Mutating a minibinder against an archaeal Fe-S cluster assembly protein

The starting design is a 69-residue minibinder that rests mainly by its second helix on the target, an archaeal NifU family Fe-S cluster assembly protein of the SUF system. Every structure and binding effect described here is a computational prediction, with nothing measured.

Target sequence: MDLELYQENVMDHYKNPRGKKVMENATFSYTENNPLCGDEVTFYVRLDGDIIEEITFTGHGCAISLASASLLIEYLKGKEVDAIKEVTDDKIKALLGVPISHTRIKCALLSQKTVQKGLEEYNDTHN

Starting binder: NRLRPKIRRIAEILALSRRQMREATRRLKNAESPKEGEEEYLARAELAQDIIIALLEQTLKEMKEVLAQ

Backbone model:
């Protein structure tokens, strides 16, 4: 069943997160939290020109929030920096592949909002 | 008839919710038993519960649409 496979993928990304480490030479970093569920993530992005050369995160949270961070990193690495702005709520839901309740939607979207705010702050201070 | 496909979809969502409830119950029982790895068992149970809630929300939405017709 597709749902069962997506559940295991979420658990895999929760238990074996891709890119979970501090990045010492990040182009920018940003921290956001979700007071509703207590999740907190920090994203680190290193750019090579307009390309996302490396992207990592640290933090803690529920399986949905941490799997979302891991899946987002996997999706964005190697893309143009503008891909960060183009991530939609529906893209995040598609990456997770499991249905998301109203009470969990902010957990699911935390990583997207974090990296997007980080890029906005970076652009505001470097233009 | 627009009602029959919506009723069938509600039945499918309820069946998925029942399977997820059985899985969540099983994982909660396992978390009470194992000493090591307890965090993973609890996270799996929590994820199953989150999915159940999302499926029930979808069921409620579909039922409201049927009743509004």
């Amino acid at each position: 069943m597709d749902l069962e496979l997506y559940q295991e993928n979420v658990m895999d990304h929760y238990k074996n997160p891709r890119g979970k480490k501090v990045m010492e030479n990040a182009t920018f970093s940003y921290t956001e939290n979700n007071p509703l569920c207590g999740d907190e993530v920090t994203f680190y992005v290193r750019l090579d020109g307009d390309i996302i050369e490396e992207i990592t995160f640290t933090g803690h949270g529920c399986a949905i929030s941490l799997a979302s961070a891991s899946l987002l990193i996997e999706y964005l690495k190697g893309k143009e920096v503008d891909a960060i702005k183009e991530v939609t709520d529906d893209k995040i839901k598609a990456l997770l592949g499991v249905p998301i309740s109203h009470t969990r939607i902010k957990c699911a979207l935390l990583s997207q909002k974090t990296v997007q705010k980080g890029l906005e702050e970076y652009n505001d201070t470097h233009n | 008839n627009r009602l029959r496909p919506k009723i069938r979809r509600i039945a499918e969502i309820l069946a998925l919710s029942r399977r997820q409830m059985r899985e969540a119950t099983r994982r909660l029982k396992n978390a009470e038993s194992p000493k090591e790895g307890e965090e993973e068992y609890l996270a799996r149970a929590e994820l199953a519960q989150d999915i159940i809630i999302a499926l029930l929300e979808q069921t409620l939405k579909e039922m409201k649409e049927v009743l509004a017709q």

Along that helix, binder Glu40, Ala43 and Leu47 meet the target helix that carries Gln7, Val10, Met11, Tyr14 and Lys15. Binder Arg44 forms a salt bridge with target Glu8, while binder Glu46 and Asp50 pair with target Arg104. Farther on, the stretch from binder Ile51 to Glu57 follows the target loop from Val98 to His102. From the first helix, binder Gln20 hydrogen-bonds to target Gln7.

Each round mutates the best design so far and is compared with it. Mutations are carried forward only when they improve on it.

Q: In round 1, what comes of glycine in place of Gln20 and isoleucine in place of Arg44?

A: The pair scores below the starting design. Gly20 has no side chain to hydrogen-bond with target Gln7. Ile44 still touches target Met11 and makes a backbone hydrogen bond to Gln7, but the salt bridge to Glu8 is gone. Either lost polar contact could be responsible.

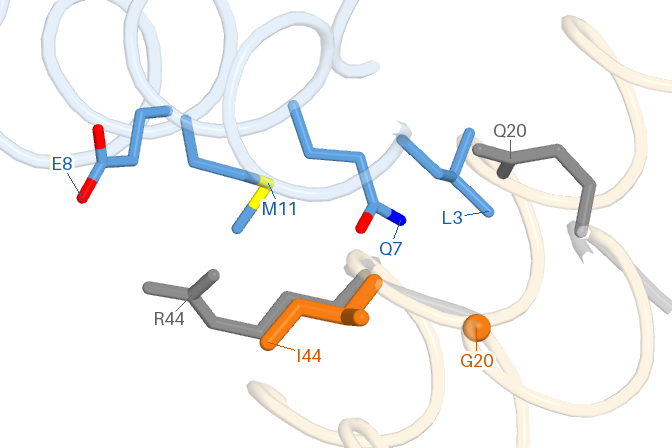
Isoleucine in place of Arg44 and glycine in place of Gln20, with old side chains gray, new ones orange, and target Leu3, Gln7, Glu8 and Met11 blue. Dashes in these pictures mark polar contacts in a single prediction; the text goes by what most predictions agree on, which may be fewer bonds.

Q: How does round 2 fare, with methionine in place of Arg19, glutamine in place of Arg44 and leucine in place of Ile51?

A: It is predicted to be deleterious. Position 19 has no lasting contact either way, and Leu51 keeps the partners of Ile51. Gln44 stays against target Met11 but lacks the charge to pair with Glu8, which is the likeliest cost.

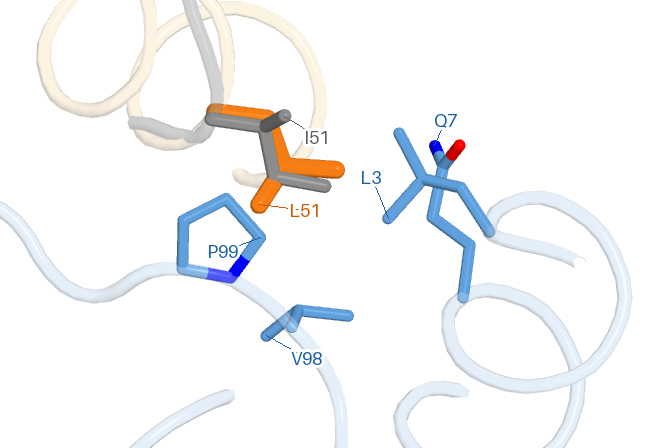
Leucine in place of Ile51, beside target Leu3, Gln7, Val98 and Pro99.

Q: Round 3 puts methionine in place of Ala43, glutamine in place of Ile51 and phenylalanine in place of Ala54. What happens?

A: The variant comes out far behind in the prediction, with no reliable placement on the target. The alanines lay against target Tyr14 and the Pro99 loop, and Ile51 against Val98 and Pro99. Crowding or lost hydrophobic packing could be to blame.

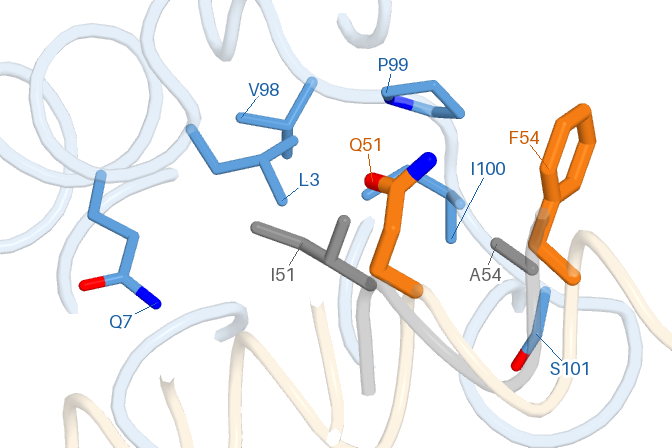
Glutamine in place of Ile51 and phenylalanine in place of Ala54, near target Gln7 and Val98 to Ser101.

Q: What about glutamate in place of Arg19 and methionine in place of Asp50, in round 4?

A: Together they are predicted to be neutral and are not kept. Glu19 brings a negative charge near target Glu4. Met50 gives up the salt bridge to target Arg104 but still lies against it and Ile64, and also reaches Ile100. The added packing may offset the poorer electrostatics.

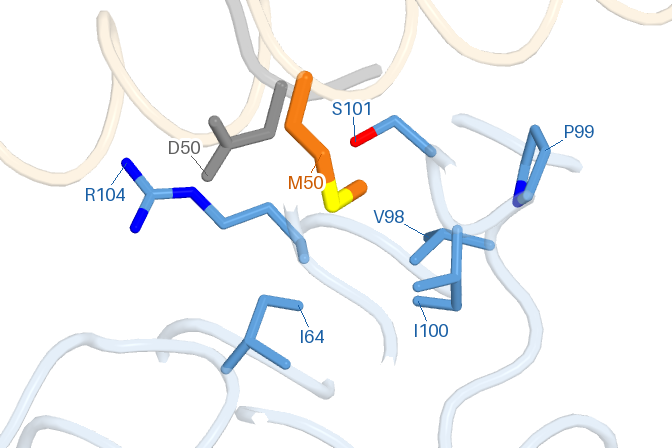
Methionine in place of Asp50, among target Ile64, Ile100 and Arg104.

Q: Round 5 has glutamine in place of Glu40, tyrosine in place of Arg44 and lysine in place of Ala48. How does it compare?

A: It scores below the starting design. Gln40 still rests on target Lys15, and Lys48 gains a hydrogen bond to target Gln7. Tyr44 replaces the salt bridge to target Glu8 with a hydrogen bond, which may be a poor substitute for a positive charge.

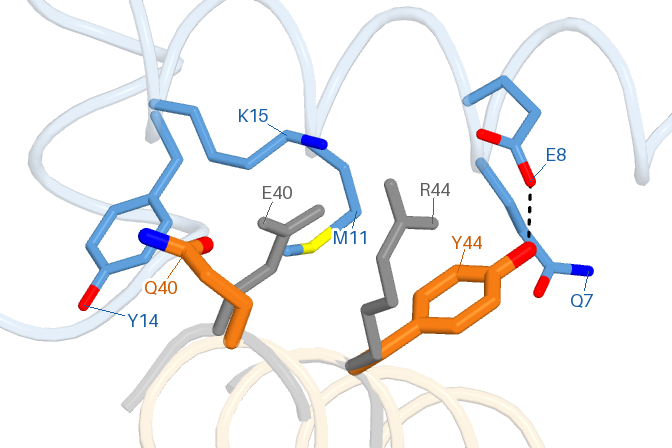
Tyrosine in place of Arg44 and glutamine in place of Glu40, facing target Glu8, Met11 and Lys15.

Q: In round 6, what follows from methionine in place of Arg44, tryptophan in place of Leu47 and methionine in place of Leu55?

A: The set is predicted to be strongly deleterious, and the modelled complex is too uncertain to show new contacts. Leu47 sat among target Gln7, Val10, Met11 and Ile64, where tryptophan may not fit. The charge at binder position 44 is also removed.

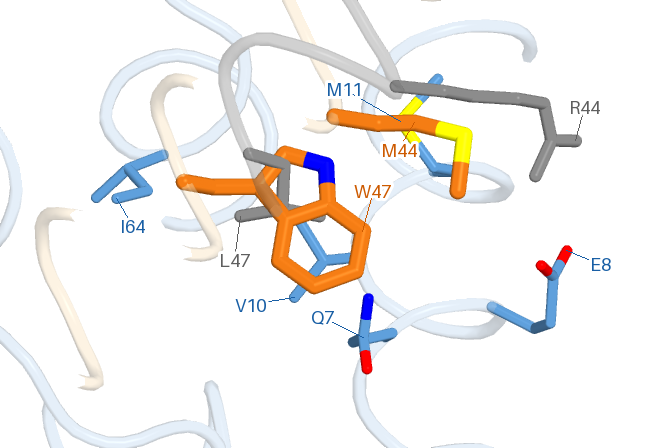
Tryptophan in place of Leu47 and methionine in place of Arg44, laid onto the earlier design's pose beside target Glu8, Val10, Met11 and Ile64.

Q: What does round 7 give, with tyrosine in place of Asp50, histidine in place of Ala54 and asparagine in place of Glu57?

A: It scores far below the starting design and finds no dependable position. The original residues held target Arg104 and the loop from Pro99 to His102. Rings at binder positions 50 and 54 might crowd this surface, though the mutations cannot be judged separately.

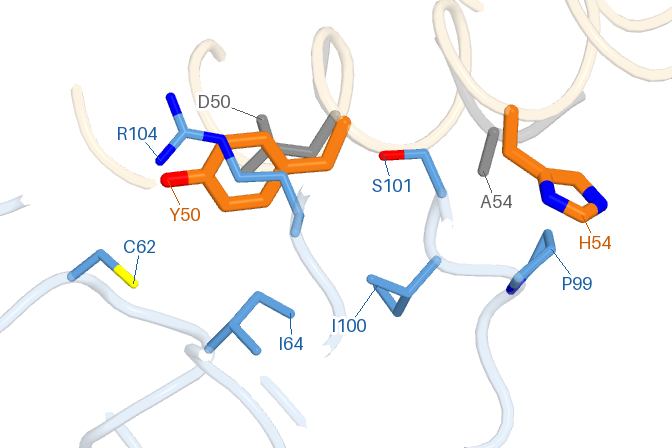
Tyrosine in place of Asp50 and histidine in place of Ala54, near target Ile64, Pro99, Ser101 and Arg104.

Q: Round 8 tries arginine in place of Leu16. What is the effect?

A: It is predicted to be neutral, so leucine stays. Leu16 only grazes target Leu3, and Arg16 finds no lasting partner, so little appears to be lost or gained.

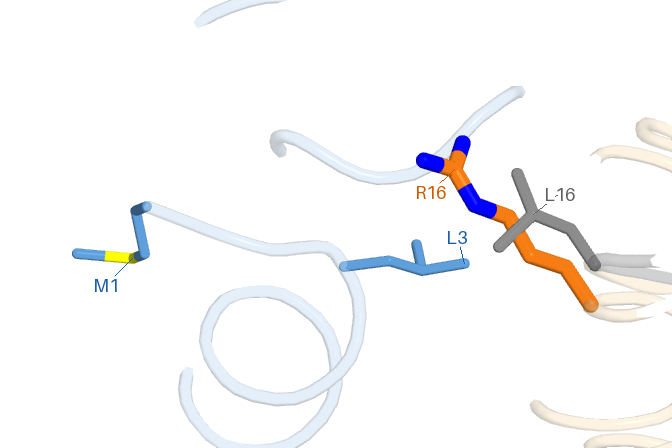
Arginine in place of Leu16, with target Met1 and Leu3.

Q: How does phenylalanine in place of Ala43 do in round 9?

A: It comes out behind in the prediction. Phe43 keeps alanine's contact with target Tyr14 and adds Ala63, so the contacts alone do not explain the drop. Perhaps a small side chain lets the helix sit closer.

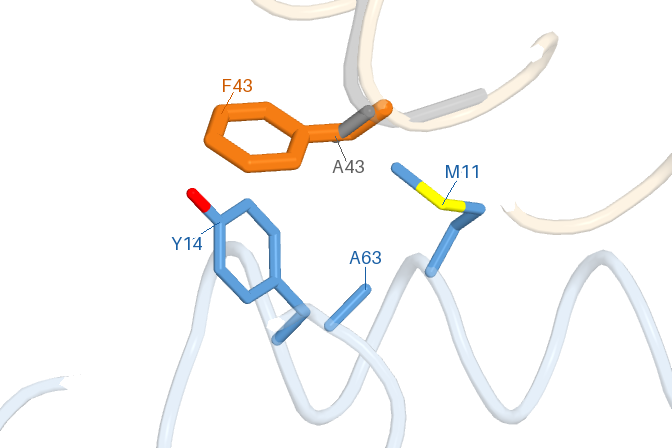
Phenylalanine in place of Ala43, beside target Met11, Tyr14 and Ala63.

Q: And glutamine in place of Leu47, in round 10?

A: This mutation is predicted to be deleterious. Gln47 hydrogen-bonds to the backbone of target Gln7 and still touches Met11, but loses Val10 and Ile64. Binder Asp50 also parts from target Ile64. A polar amide seems ill suited to this hydrophobic patch.

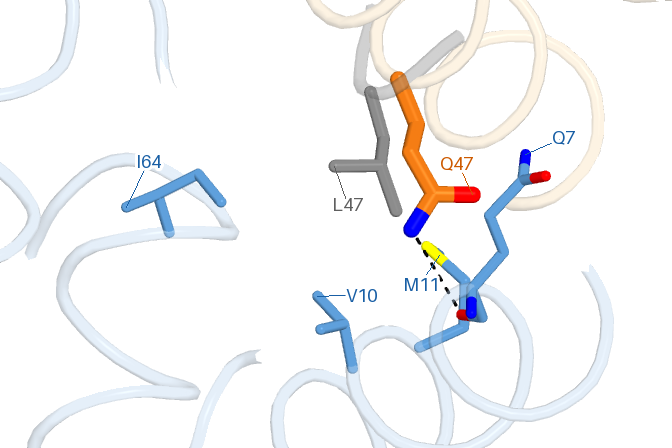
Glutamine in place of Leu47, among target Gln7, Val10, Met11 and Ile64.

Q: Round 11 puts aspartate in place of Glu23. What happens?

A: The variant scores above the starting design and becomes the best design so far, carrying Asp23 forward. Neither side chain stays in contact with the target. Elsewhere, binder Ala43 gains target Met11 and binder Leu47 loses target Gln7, but these shifts do not clearly explain the gain.

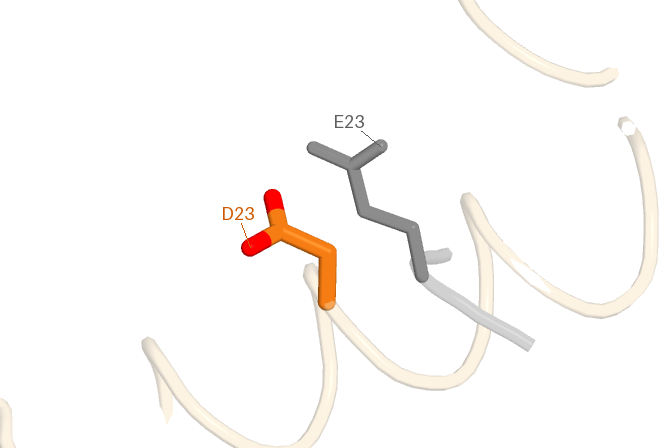
Aspartate in place of Glu23, with the old binder laid onto the new pose and no target residue near enough to draw.

Q: In round 12, what comes of valine in place of Ala54?

A: It scores about level with the best design so far and is not kept. Val54 touches target Pro99 and Ser101 but no longer Ile100. Binder Ile53 and Glu57 lose contacts with that loop, while binder Leu16 and Leu47 gain them with target Glu4 and Gln7, perhaps in compensation.

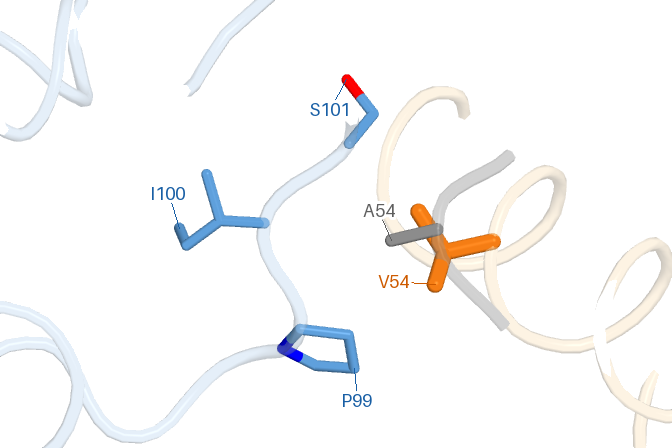
Valine in place of Ala54, beside target Pro99, Ile100 and Ser101.

Q: How does round 13 fare, with aspartate in place of Glu46, tyrosine in place of Leu55 and histidine in place of Glu57?

A: The combination is predicted to be neutral and is set aside. The shorter Asp46 hardly reaches target Arg104, and His57 lets go of target Ser101 and His102. Tyr55, however, keeps target Pro99 and adds Leu3. Binder Asp50 trades its salt bridge for a hydrogen bond to the backbone of target Ser101. Gains and losses may cancel.

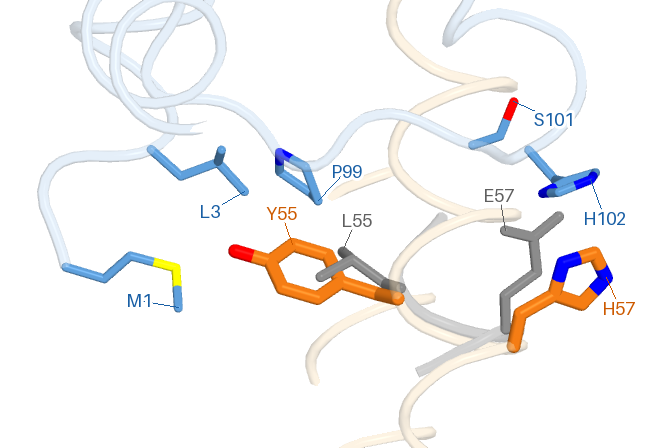
Tyrosine in place of Leu55 and histidine in place of Glu57, with target Leu3, Pro99, Ser101 and His102.

Q: Round 14 has proline in place of Glu40, alanine in place of Leu47 and valine in place of Ile51. How does it compare?

A: It falls far behind in the prediction, and no trustworthy complex emerges. Proline cannot keep the salt bridge that Glu40 now makes with target Lys15, and it may disturb the helix. The smaller Ala47 and Val51 probably cover less of the hydrophobic surface around target Val10, Met11 and Val98.

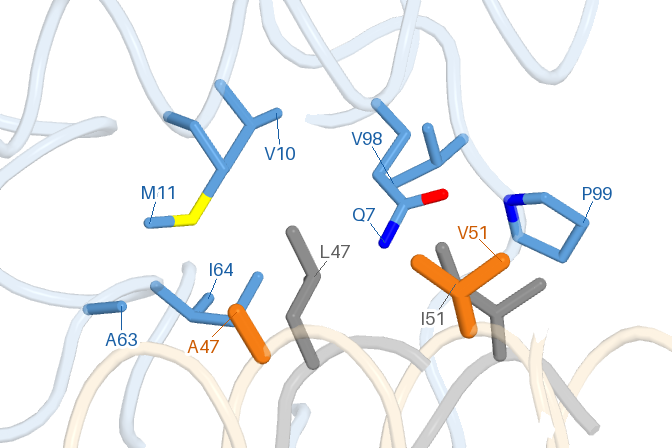
Valine in place of Ile51 and alanine in place of Leu47, near target Val10, Met11, Ile64, Val98 and Pro99.

Q: What does round 15 give, with phenylalanine in place of both Arg19 and Glu40, and tyrosine in place of Ala54?

A: It scores far below the best design so far. In that design Arg19 and Glu40 form salt bridges with target Glu4 and Lys15, which the phenylalanines cannot do. Tyr54 keeps alanine's loop partners, but binder Leu55 comes off target Pro99. Lost charges and added bulk may both contribute.

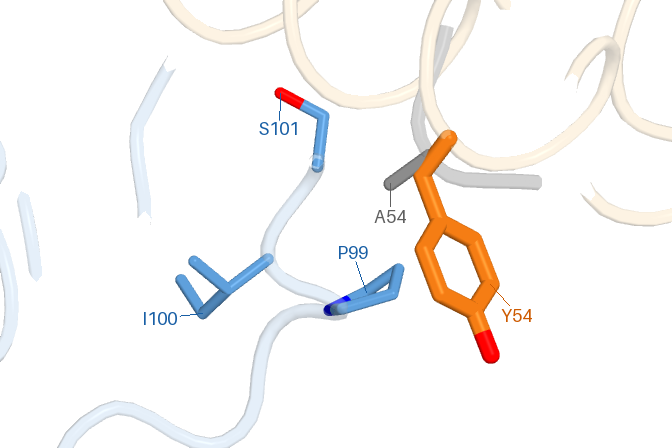
Tyrosine in place of Ala54, beside target Pro99, Ile100 and Ser101.

Q: In round 16, what follows from leucine in place of Arg44, tyrosine in place of Asp50 and threonine in place of Ile53?

A: These are predicted to be strongly deleterious together. Leu44 loses the pairing with target Glu8, and Thr53 only brushes target Ser101. Tyr50 lies against target Cys62, Ile64 and Arg104 and hydrogen-bonds to that arginine, but the salt bridges from binder positions 46 and 50 disappear. The ring's contacts apparently cannot make up for the losses.

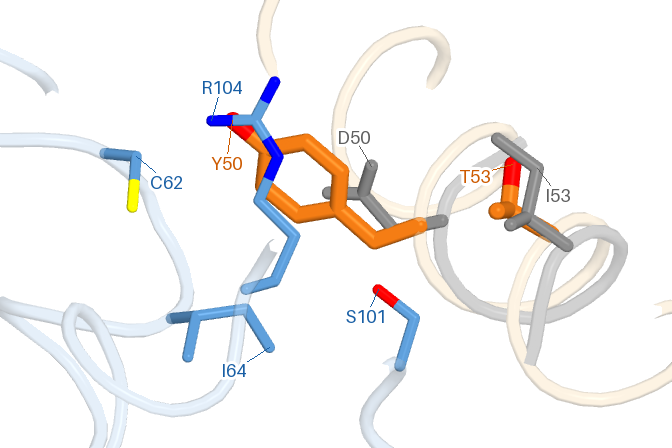
Tyrosine in place of Asp50 and threonine in place of Ile53, with target Cys62, Ile64, Ser101 and Arg104.

Q: What about isoleucine in place of Leu47 and asparagine in place of Asp50, in round 17?

A: The pair is predicted to be beneficial, and both join Asp23 in the best design so far. Ile47 keeps hydrophobic contact with target Val10 and Met11, exchanging Ile64 for Ala63. Asn50 gives up the salt bridge but touches target Ile64 and Arg104, and hydrogen-bonds to Ser101 and the backbone of Pro99 and Ser101. An amide can both donate and accept hydrogen bonds, which may suit this loop, although neither mutation is tested alone.

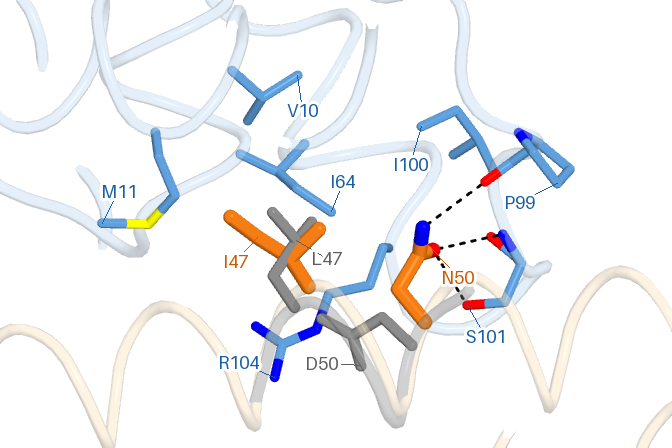
Asparagine in place of Asp50 and isoleucine in place of Leu47, among target Val10, Met11, Pro99, Ser101 and Arg104.

Q: Round 18 puts arginine in place of Leu16, phenylalanine in place of Ser17 and lysine in place of Asp23. What happens?

A: The variant comes out ahead in the prediction, and all three mutations are kept. Asp23 had come to lie near the like charge of target Glu8, whereas Lys23 forms a salt bridge with target Glu4. Arg16 rests on target Leu3 and hydrogen-bonds to Gln7. Phe17 has no stable contact, and binder Arg27 loses a salt bridge to target Glu8. Positive charge plausibly suits this acidic face, but Arg16 alone was neutral in round 8, so any benefit from it may depend on the other changes.

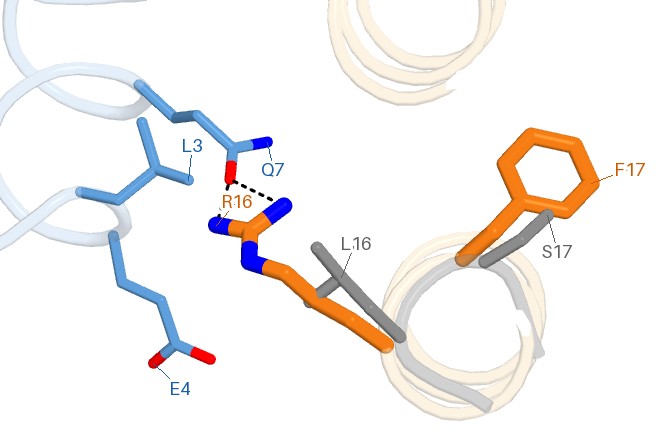
Arginine in place of Leu16 and phenylalanine in place of Ser17, with target Leu3, Glu4 and Gln7.

Q: How does glutamine in place of Glu46 do in round 19?

A: It scores far below the best design so far and is dropped. Glu46 nestles against target Cys62, Ala63 and Arg104, pairs with that arginine's charge, and hydrogen-bonds to the backbone of Ala63 and Ile64. Gln46 retains only the hydrogen bond to target Ala63, and binder Arg16 loses its contacts too. Since the two side chains are similar in size, the negative charge is probably what matters.

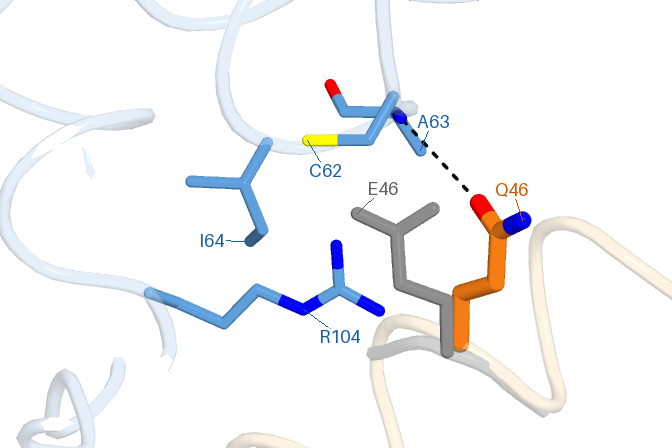
Glutamine in place of Glu46, beside target Cys62, Ala63, Ile64 and Arg104.

The best design overall is the one from round 18. It scores far above the start and has a confidently predicted interface. It carries arginine in place of Leu16, phenylalanine in place of Ser17, lysine in place of Glu23, isoleucine in place of Leu47 and asparagine in place of Asp50.

Final binder: NRLRPKIRRIAEILARFRRQMRKATRRLKNAESPKEGEEEYLARAEIAQNIIIALLEQTLKEMKEVLAQ

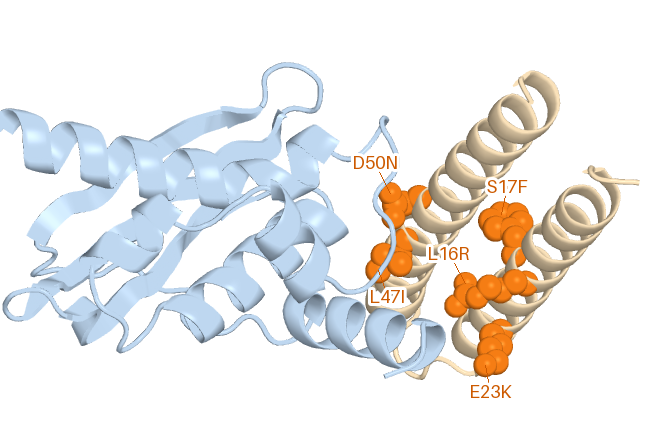
The whole final complex, with the target pale blue, the binder pale orange and the side chains that differ from the start as orange spheres.

Against this target, the predictions favor a helix with a hydrophobic center and well-matched charges around it. Binder positions 47 and 51 suit isoleucine or leucine, covering target Val10, Met11, Val98 and Pro99. Position 46 calls for an acidic residue facing target Arg104 and the backbone of Ala63 and Ile64, the clearest lesson from any single mutation. Arginine appears preferred at position 44, opposite target Glu8, since every variant replacing it falls behind, though always with other mutations present.

The predictions also favor asparagine at binder position 50, alongside Ile47, to hydrogen-bond with the target loop. On the first helix they lean toward positive and polar side chains facing target Glu4 and Gln7. Small residues suit binder positions 43 and 54, with alanine serving at both and valine tolerated at 54.

The changes to avoid, as predicted, are removing the charge at binder position 46, making 47 polar and making 43 bulky. On the less direct evidence of combined mutations, the same goes for aromatic rings at 50 or 54 and a much larger or smaller side chain at 47.